Engineer: One arginine on the target's helix faces both an aspartate and another arginine from the antibody. The target is a ubiquitin-like domain-containing protein from Myrtoideae: MAAPITSIGTERIDVRVRGQDDRILYFKINRTARLSRLFNIYCERRQLDVQTVQFLYEGNRITGNQTPQALGLEDGAELCAFVHQTGGGRQQHGHPISR

The starting antibody Fv is: VH: EVQLVESGGGLVQPGGSLRLSCAASGFTLSDYEMHWVRQAPGKGLEWVAATVPFAGSTTYADSVKGRFTISADTSKNTAYLQMNSLRAEDTAVYYCARRSLDVDDERPYWGQGTLVTVSS VL: DIQMTQSPSSLSASVGDRVTITCRASQSVSSYLAWYQQKPGKAPKLLIYSASTLQSGVPSRFSGSRSGTDFTLTISSLQPEDFATYYCQQYLDLWTFGQGTKVEIK

Co-folded model of the target and the binder:
């Protein structure tokens, strides 16, 4: 379903963010809000520099300028957060490169 | 109208147990993060515990870990604090509070409190 | 574990005075900071949330501000009913509170 029905364009969805340590934080966000709001709050709570964290949805890198609506996120969506490895590769753990 | 009503406080002897209730109305409890905060007589405010009811996650202050259990019954729209092995220092007014999980809605909302006295 | 250091612990002021109370967070709490007023025998009353947003029904003489990890509650013209203890609270993670500031009016 590419275009869910919203009554006034302010509908909020549940989103969870799983860190590398499997700690999960839970948020509600308006479907039209920029994800940078959520990324910043997540990083603040985890005491991380947001510039060092890569966010993924279903294995694909997502950015703070995108919205849940534009990405087609549905209620209960799970994002993953990985800290960039400085000078590291795109290897297994912390899979830092999305397509 | 949003309301949080705490109940179940009272006088209990050291080593005893007590269960506090926080009845929510005007909102769906499972949409929020629920907290307990306490204030000993003449003292400041101290956070005690939190839960995200729909996920079942719980977090506790070190001072109560292993003795207190926070829980929720979403069918009754009520959060609970089970307090075991009570000590005199647990004497306080206990407040229930909610925090929005919404990134834009940051207002905490509090109940009126229920008094727990632990004394011989 | 985020520590909130509130100052002063008490102050005395006259009606009409400008009063300033500060809280410092030991690490960033973004704007997730609330201010409460508490009178003896009563539950805390929310004054300010999101660092600077005035709660509905709270007089406009109350205001809040943020500079980095430093937060300020200001009462622009103290009134007799403002005698109370004031607390700051961070609610970003694992809620913590300042120790309180008692405001006495002469």

Analyst: That is target R45. Numbering runs sequentially along each chain, and residues without a heavy-chain or light-chain label are the target's. Every structure and change in binding here is computed, not measured.

Engineer: What would you expect light-chain D93Q to do to binding strength?

Analyst: Probably nothing, so the starting design remains the template, our best so far. Salt bridges with R23 and R45 give way to a hydrogen bond with the R45 backbone, which may compensate.

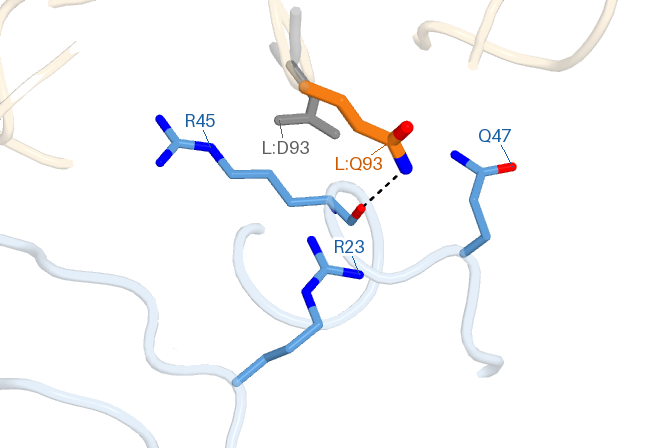
Light-chain D93Q, with the old side chain gray, the new one orange, and target R23, R45 and Q47 blue. Each close-up shows one of several predicted models, with close polar atoms joined by dashes; the text follows the consensus of the predictions, so the two can differ.

Engineer: How does heavy-chain L101R + light-chain W in place of tyrosine, Y32W, alter recognition?

Analyst: Predicted recognition improves, and both mutations enter the template. The leucine lies against Y26 and F27, whereas arginine forms a salt bridge with D14, keeping the backbone bond to K28 despite their like charges. Tryptophan covers I41 as tyrosine does, and heavy-chain E33 gains a salt bridge with R45. This step alone cannot divide the credit.

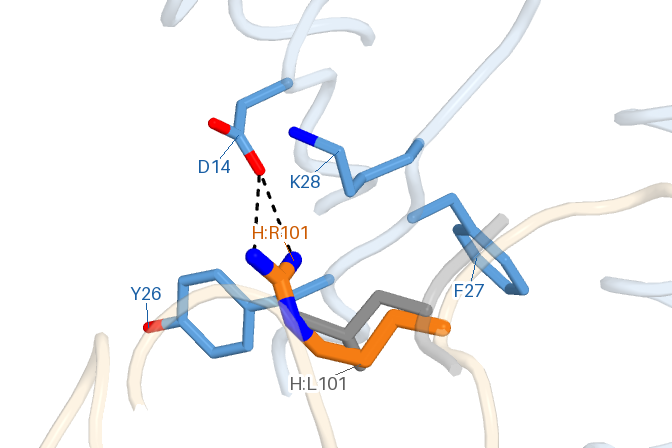
Heavy-chain L101R with target D14, Y26, F27 and K28.

Engineer: Does heavy-chain F54R + R99V reduce affinity?

Analyst: Yes, predicted affinity falls sharply. The pair removes a ring beside D14 and an arginine near R45. No reliable pose emerges, so contacts cannot show which mutation is responsible.

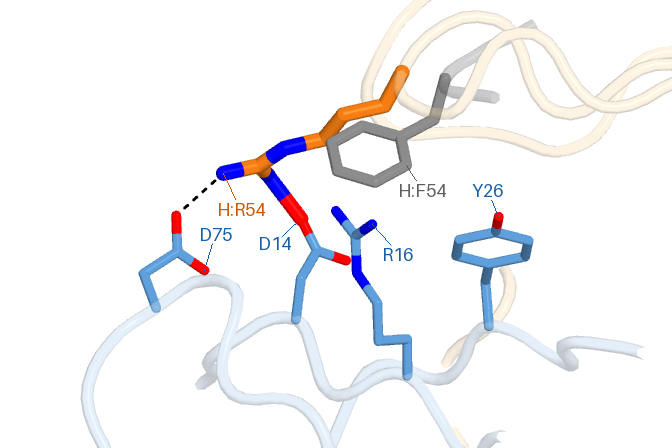
Heavy-chain F54R with target D14, R16, Y26 and D75.

Engineer: What should heavy-chain R101I do to binding?

Analyst: It is expected to weaken it greatly. Isoleucine keeps the backbone bond to K28 and rests against Y26 and F27, but cannot pair with D14. That charge pair seems worth more than hydrophobic contact here.

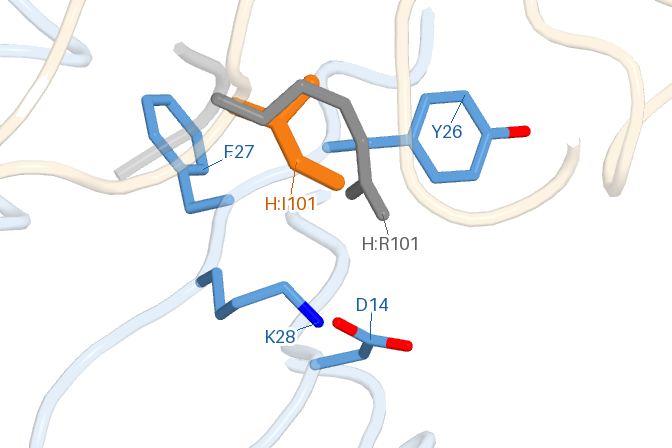
Heavy-chain R101I with target D14, Y26, F27 and K28.

Engineer: How does light-chain L92F affect recognition?

Analyst: Modelled recognition becomes far worse. Leucine fits against I41, E44 and R45, with its backbone hydrogen-bonded to R45. The variant cannot be placed with confidence, perhaps because a rigid ring is too bulky against this helix.

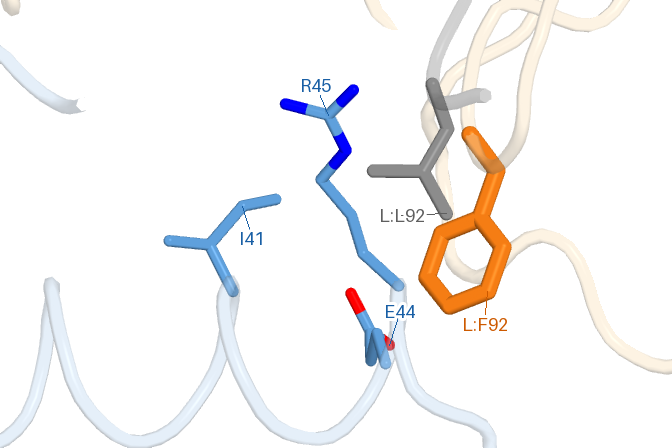
Light-chain L92F laid onto the earlier pose, with target I41, E44 and R45.

Engineer: Does heavy-chain D102E lower affinity?

Analyst: No, computed affinity seems steady, and the template keeps aspartate. Both acids form a salt bridge with R12, and glutamate's extra packing there brings no evident benefit.

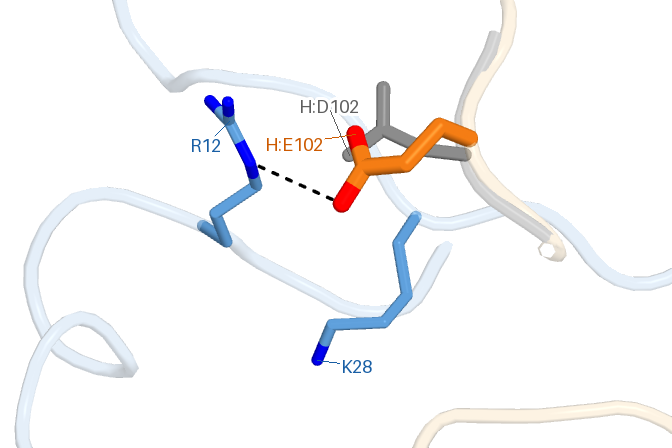
Heavy-chain D102E with target R12 and K28.

Engineer: What effect on binding do you expect from heavy-chain R99S?

Analyst: The prediction is weaker binding. Arginine sits near the like-charged R45, while serine makes no lasting target contact. Removing repulsion ought to help, so the contacts don't explain this.

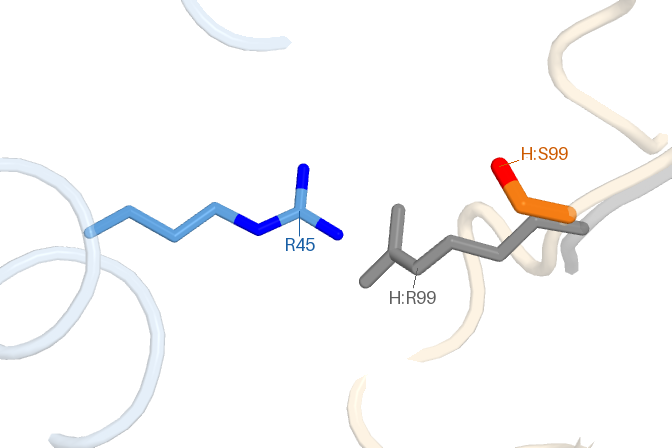
Heavy-chain R99S with target R45.

Engineer: How does heavy-chain F54Y change recognition?

Analyst: It is predicted to improve, and tyrosine joins the template. The ring still lies against D14 and now reaches Y26, while light-chain S30 gains a hydrogen bond to E44. A ring with a hydroxyl may suit this partly polar, partly aromatic patch.

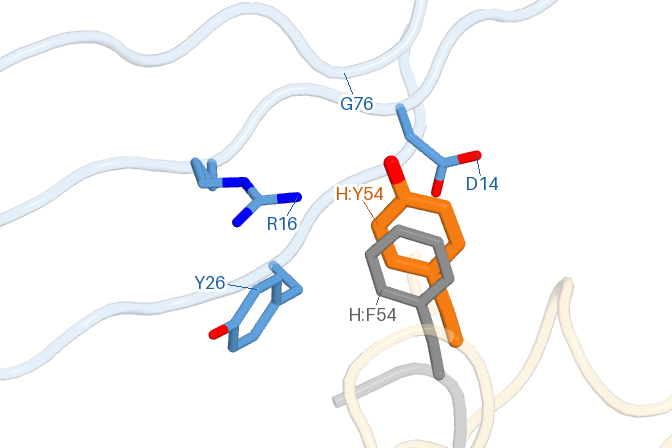
Heavy-chain F54Y with target D14, R16, Y26 and G76.

Engineer: Does heavy-chain E33L + Y54M reduce affinity?

Analyst: Yes, modelled affinity decreases. Leucine gives up the salt bridge with R45, and methionine touches D14 but not Y26. The pose also shifts and light-chain S30 loses its bond to E44, so neither mutation can be singled out.

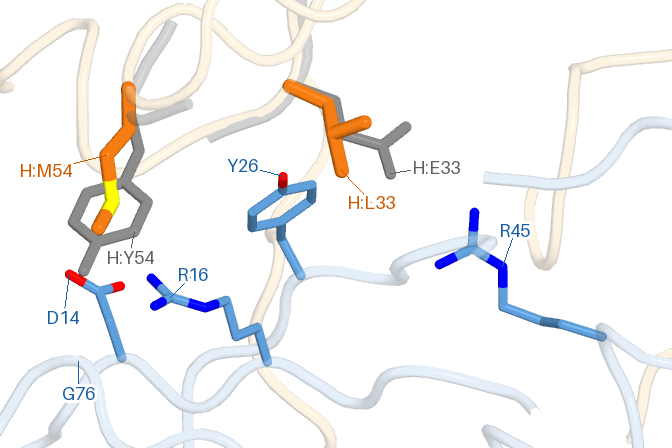
Heavy-chain E33L + Y54M with target D14, R16, Y26 and R45.

Engineer: What would heavy-chain Y54K do to binding?

Analyst: Weaken it, by prediction. Lysine gains salt bridges with D14 and D75 but leaves Y26. Exposed charge pairs compete with water, and these apparently cannot replace the ring.

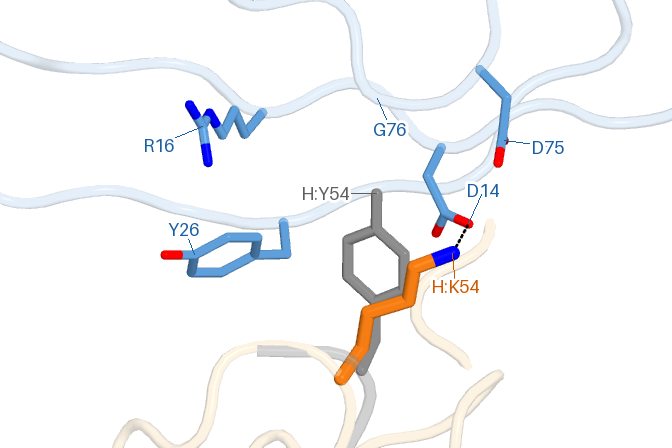
Heavy-chain Y54K with target D14, Y26 and D75.

Engineer: How does recognition respond to heavy-chain Y54N + light-chain W32T?

Analyst: Computed recognition worsens. The tyrosine covers D14 and Y26, and the tryptophan covers I41, but neither smaller replacement stays in touch with the target. Light-chain contacts with E44 and Q47 also go. Lost packing at either site could be the cause.

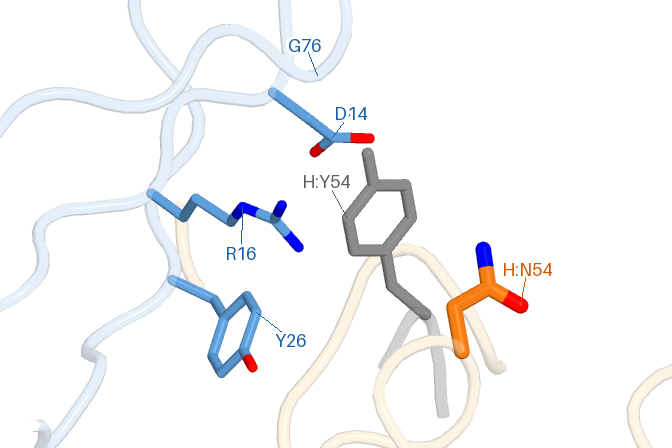
Heavy-chain Y54N with target D14, R16, Y26 and G76.

Engineer: Does heavy-chain R101L cost affinity?

Analyst: Yes, predicted affinity drops. Leucine returns to Y26 and F27 and the D14 salt bridge disappears, as do the links from heavy-chain E33 to R45 and light-chain S30 to E44. This reversal isolates the arginine as useful in its own right.

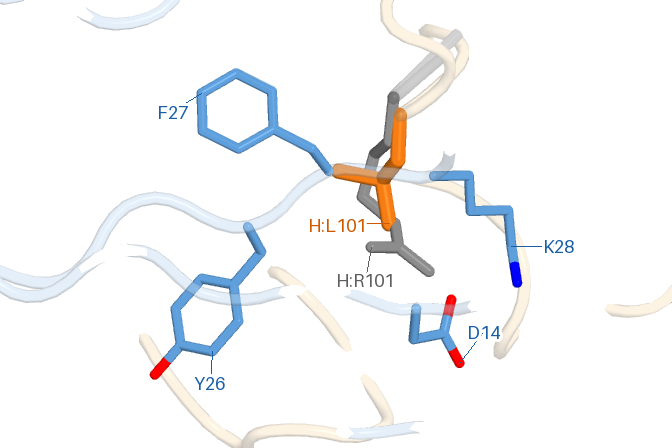
Heavy-chain R101L with target D14, Y26, F27 and K28.

Engineer: What do you expect of heavy-chain R101F + light-chain S30H?

Analyst: Much weaker predicted binding. Phenylalanine trades the D14 salt bridge for Y26 and F27, and histidine touches E44 without serine's hydrogen bond. Other contacts rearrange, bringing heavy-chain D31 near the like-charged D14. Losing the arginine probably contributes, though the two effects are entangled.

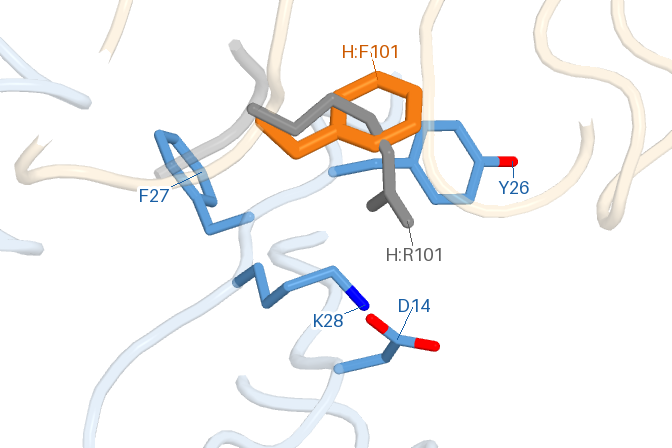
Heavy-chain R101F with target D14, Y26, F27 and K28.

Engineer: How does heavy-chain D104N alter recognition?

Analyst: Modelled recognition improves, making this the template. The salt bridge with R37 becomes a hydrogen bond, while K28 loses its packing with heavy-chain R101 and its backbone bond to heavy-chain V103. Those contacts don't explain the gain, although a neutral amide may be cheaper to withdraw from water.

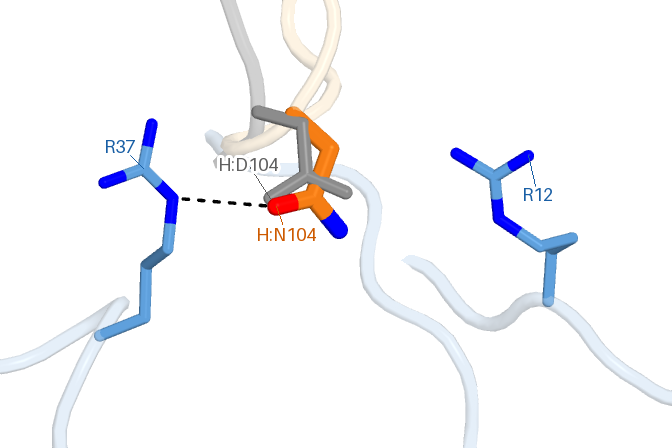
Heavy-chain D104N with target R12 and R37.

Engineer: Does heavy-chain V103G reduce affinity?

Analyst: Yes, computed affinity falls steeply. Valine nestles among R37, L38 and I41 and makes a backbone hydrogen bond to R37, whereas glycine only grazes I41. The loop seems to lose a hydrophobic anchor.

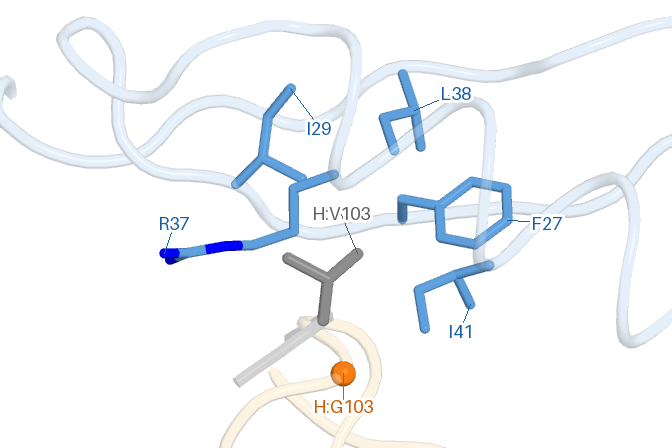
Heavy-chain V103G with target F27, I29, R37, L38 and I41.

Engineer: What would light-chain Q27M do to binding, if anything?

Analyst: No real change is expected, so the template stands. Methionine lies against Q47, which glutamine merely brushes, but that contact appears to matter little.

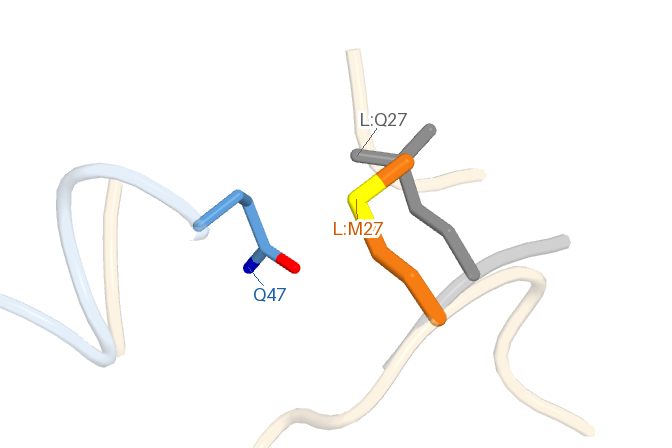
Light-chain Q27M with target Q47.

Engineer: How does heavy-chain R107G affect recognition?

Analyst: Predicted recognition improves, and the template takes the glycine. Neither residue holds a target contact, yet heavy-chain R101 and D102 now press against K28, and heavy-chain V103 regains its backbone bond there. The effect looks indirect, with glycine perhaps letting CDR-H3 settle against the strand.

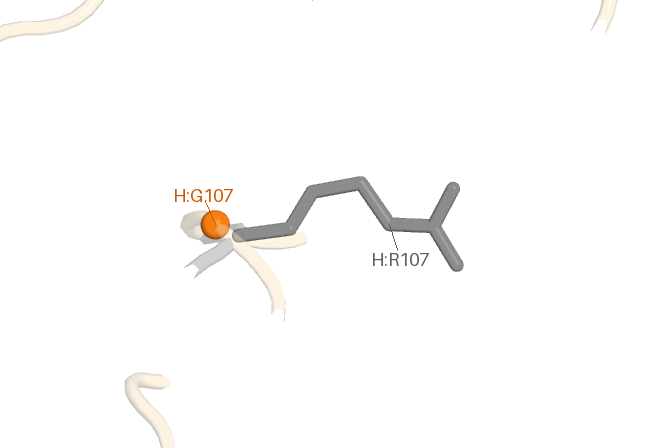
Heavy-chain R107G, with no target residue close enough to draw.

Engineer: Does heavy-chain R101G lower affinity?

Analyst: Yes, the predicted loss is large, and no dependable pose remains. Glycine has no side chain to pair with D14 or lie against Y26 and K28, and it may also loosen the loop.

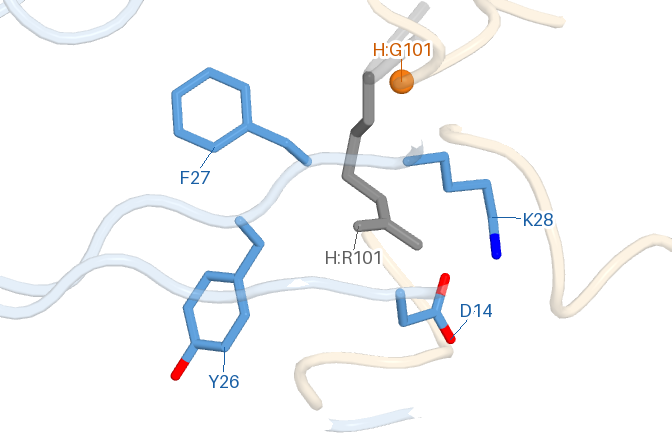
Heavy-chain R101G with target D14, Y26, F27 and K28.

Engineer: Which design is best overall?

Analyst: The one carrying heavy-chain F54Y + L101R + D104N + R107G and light-chain Y32W, which is predicted to bind far better than the start, with a confidently modelled interface: VH: EVQLVESGGGLVQPGGSLRLSCAASGFTLSDYEMHWVRQAPGKGLEWVAATVPYAGSTTYADSVKGRFTISADTSKNTAYLQMNSLRAEDTAVYYCARRSRDVNDEGPYWGQGTLVTVSS VL: DIQMTQSPSSLSASVGDRVTITCRASQSVSSWLAWYQQKPGKAPKLLIYSASTLQSGVPSRFSGSRSGTDFTLTISSLQPEDFATYYCQQYLDLWTFGQGTKVEIK

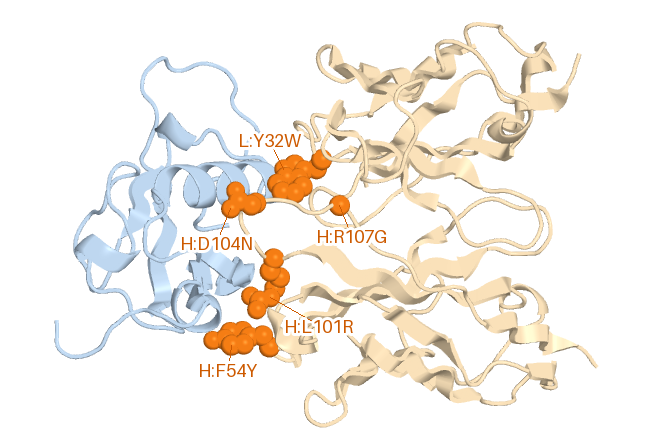
The whole final complex, with the target pale blue, the binder pale orange and side chains that differ from the start as orange spheres.

Engineer: What does this target want from a binder?

Analyst: Along the target's strands, the predictions favor arginine at heavy-chain 101 to pair with D14, tyrosine at heavy-chain 54 to span D14 and Y26, and a CDR-H3 backbone bonded to K28. Either acid at heavy-chain 102 serves for R12. Just off the interface, glycine is preferred to arginine at heavy-chain 107.

Against the helix, they favor a hydrophobic valine at heavy-chain 103, a neutral amide at heavy-chain 104 for R37, and leucine at light-chain 92. The best design also covers I41 with light-chain W32 and meets R45 with heavy-chain E33 and light-chain D93, though glutamine does about as well at that last position.

They argue against hydrophobic residues or glycine at heavy-chain 101, glycine at heavy-chain 103, phenylalanine at light-chain 92, and giving up the ring at heavy-chain 54. They also favor keeping heavy-chain R99 despite its closeness to R45, so charge matching alone is an unreliable guide to this surface.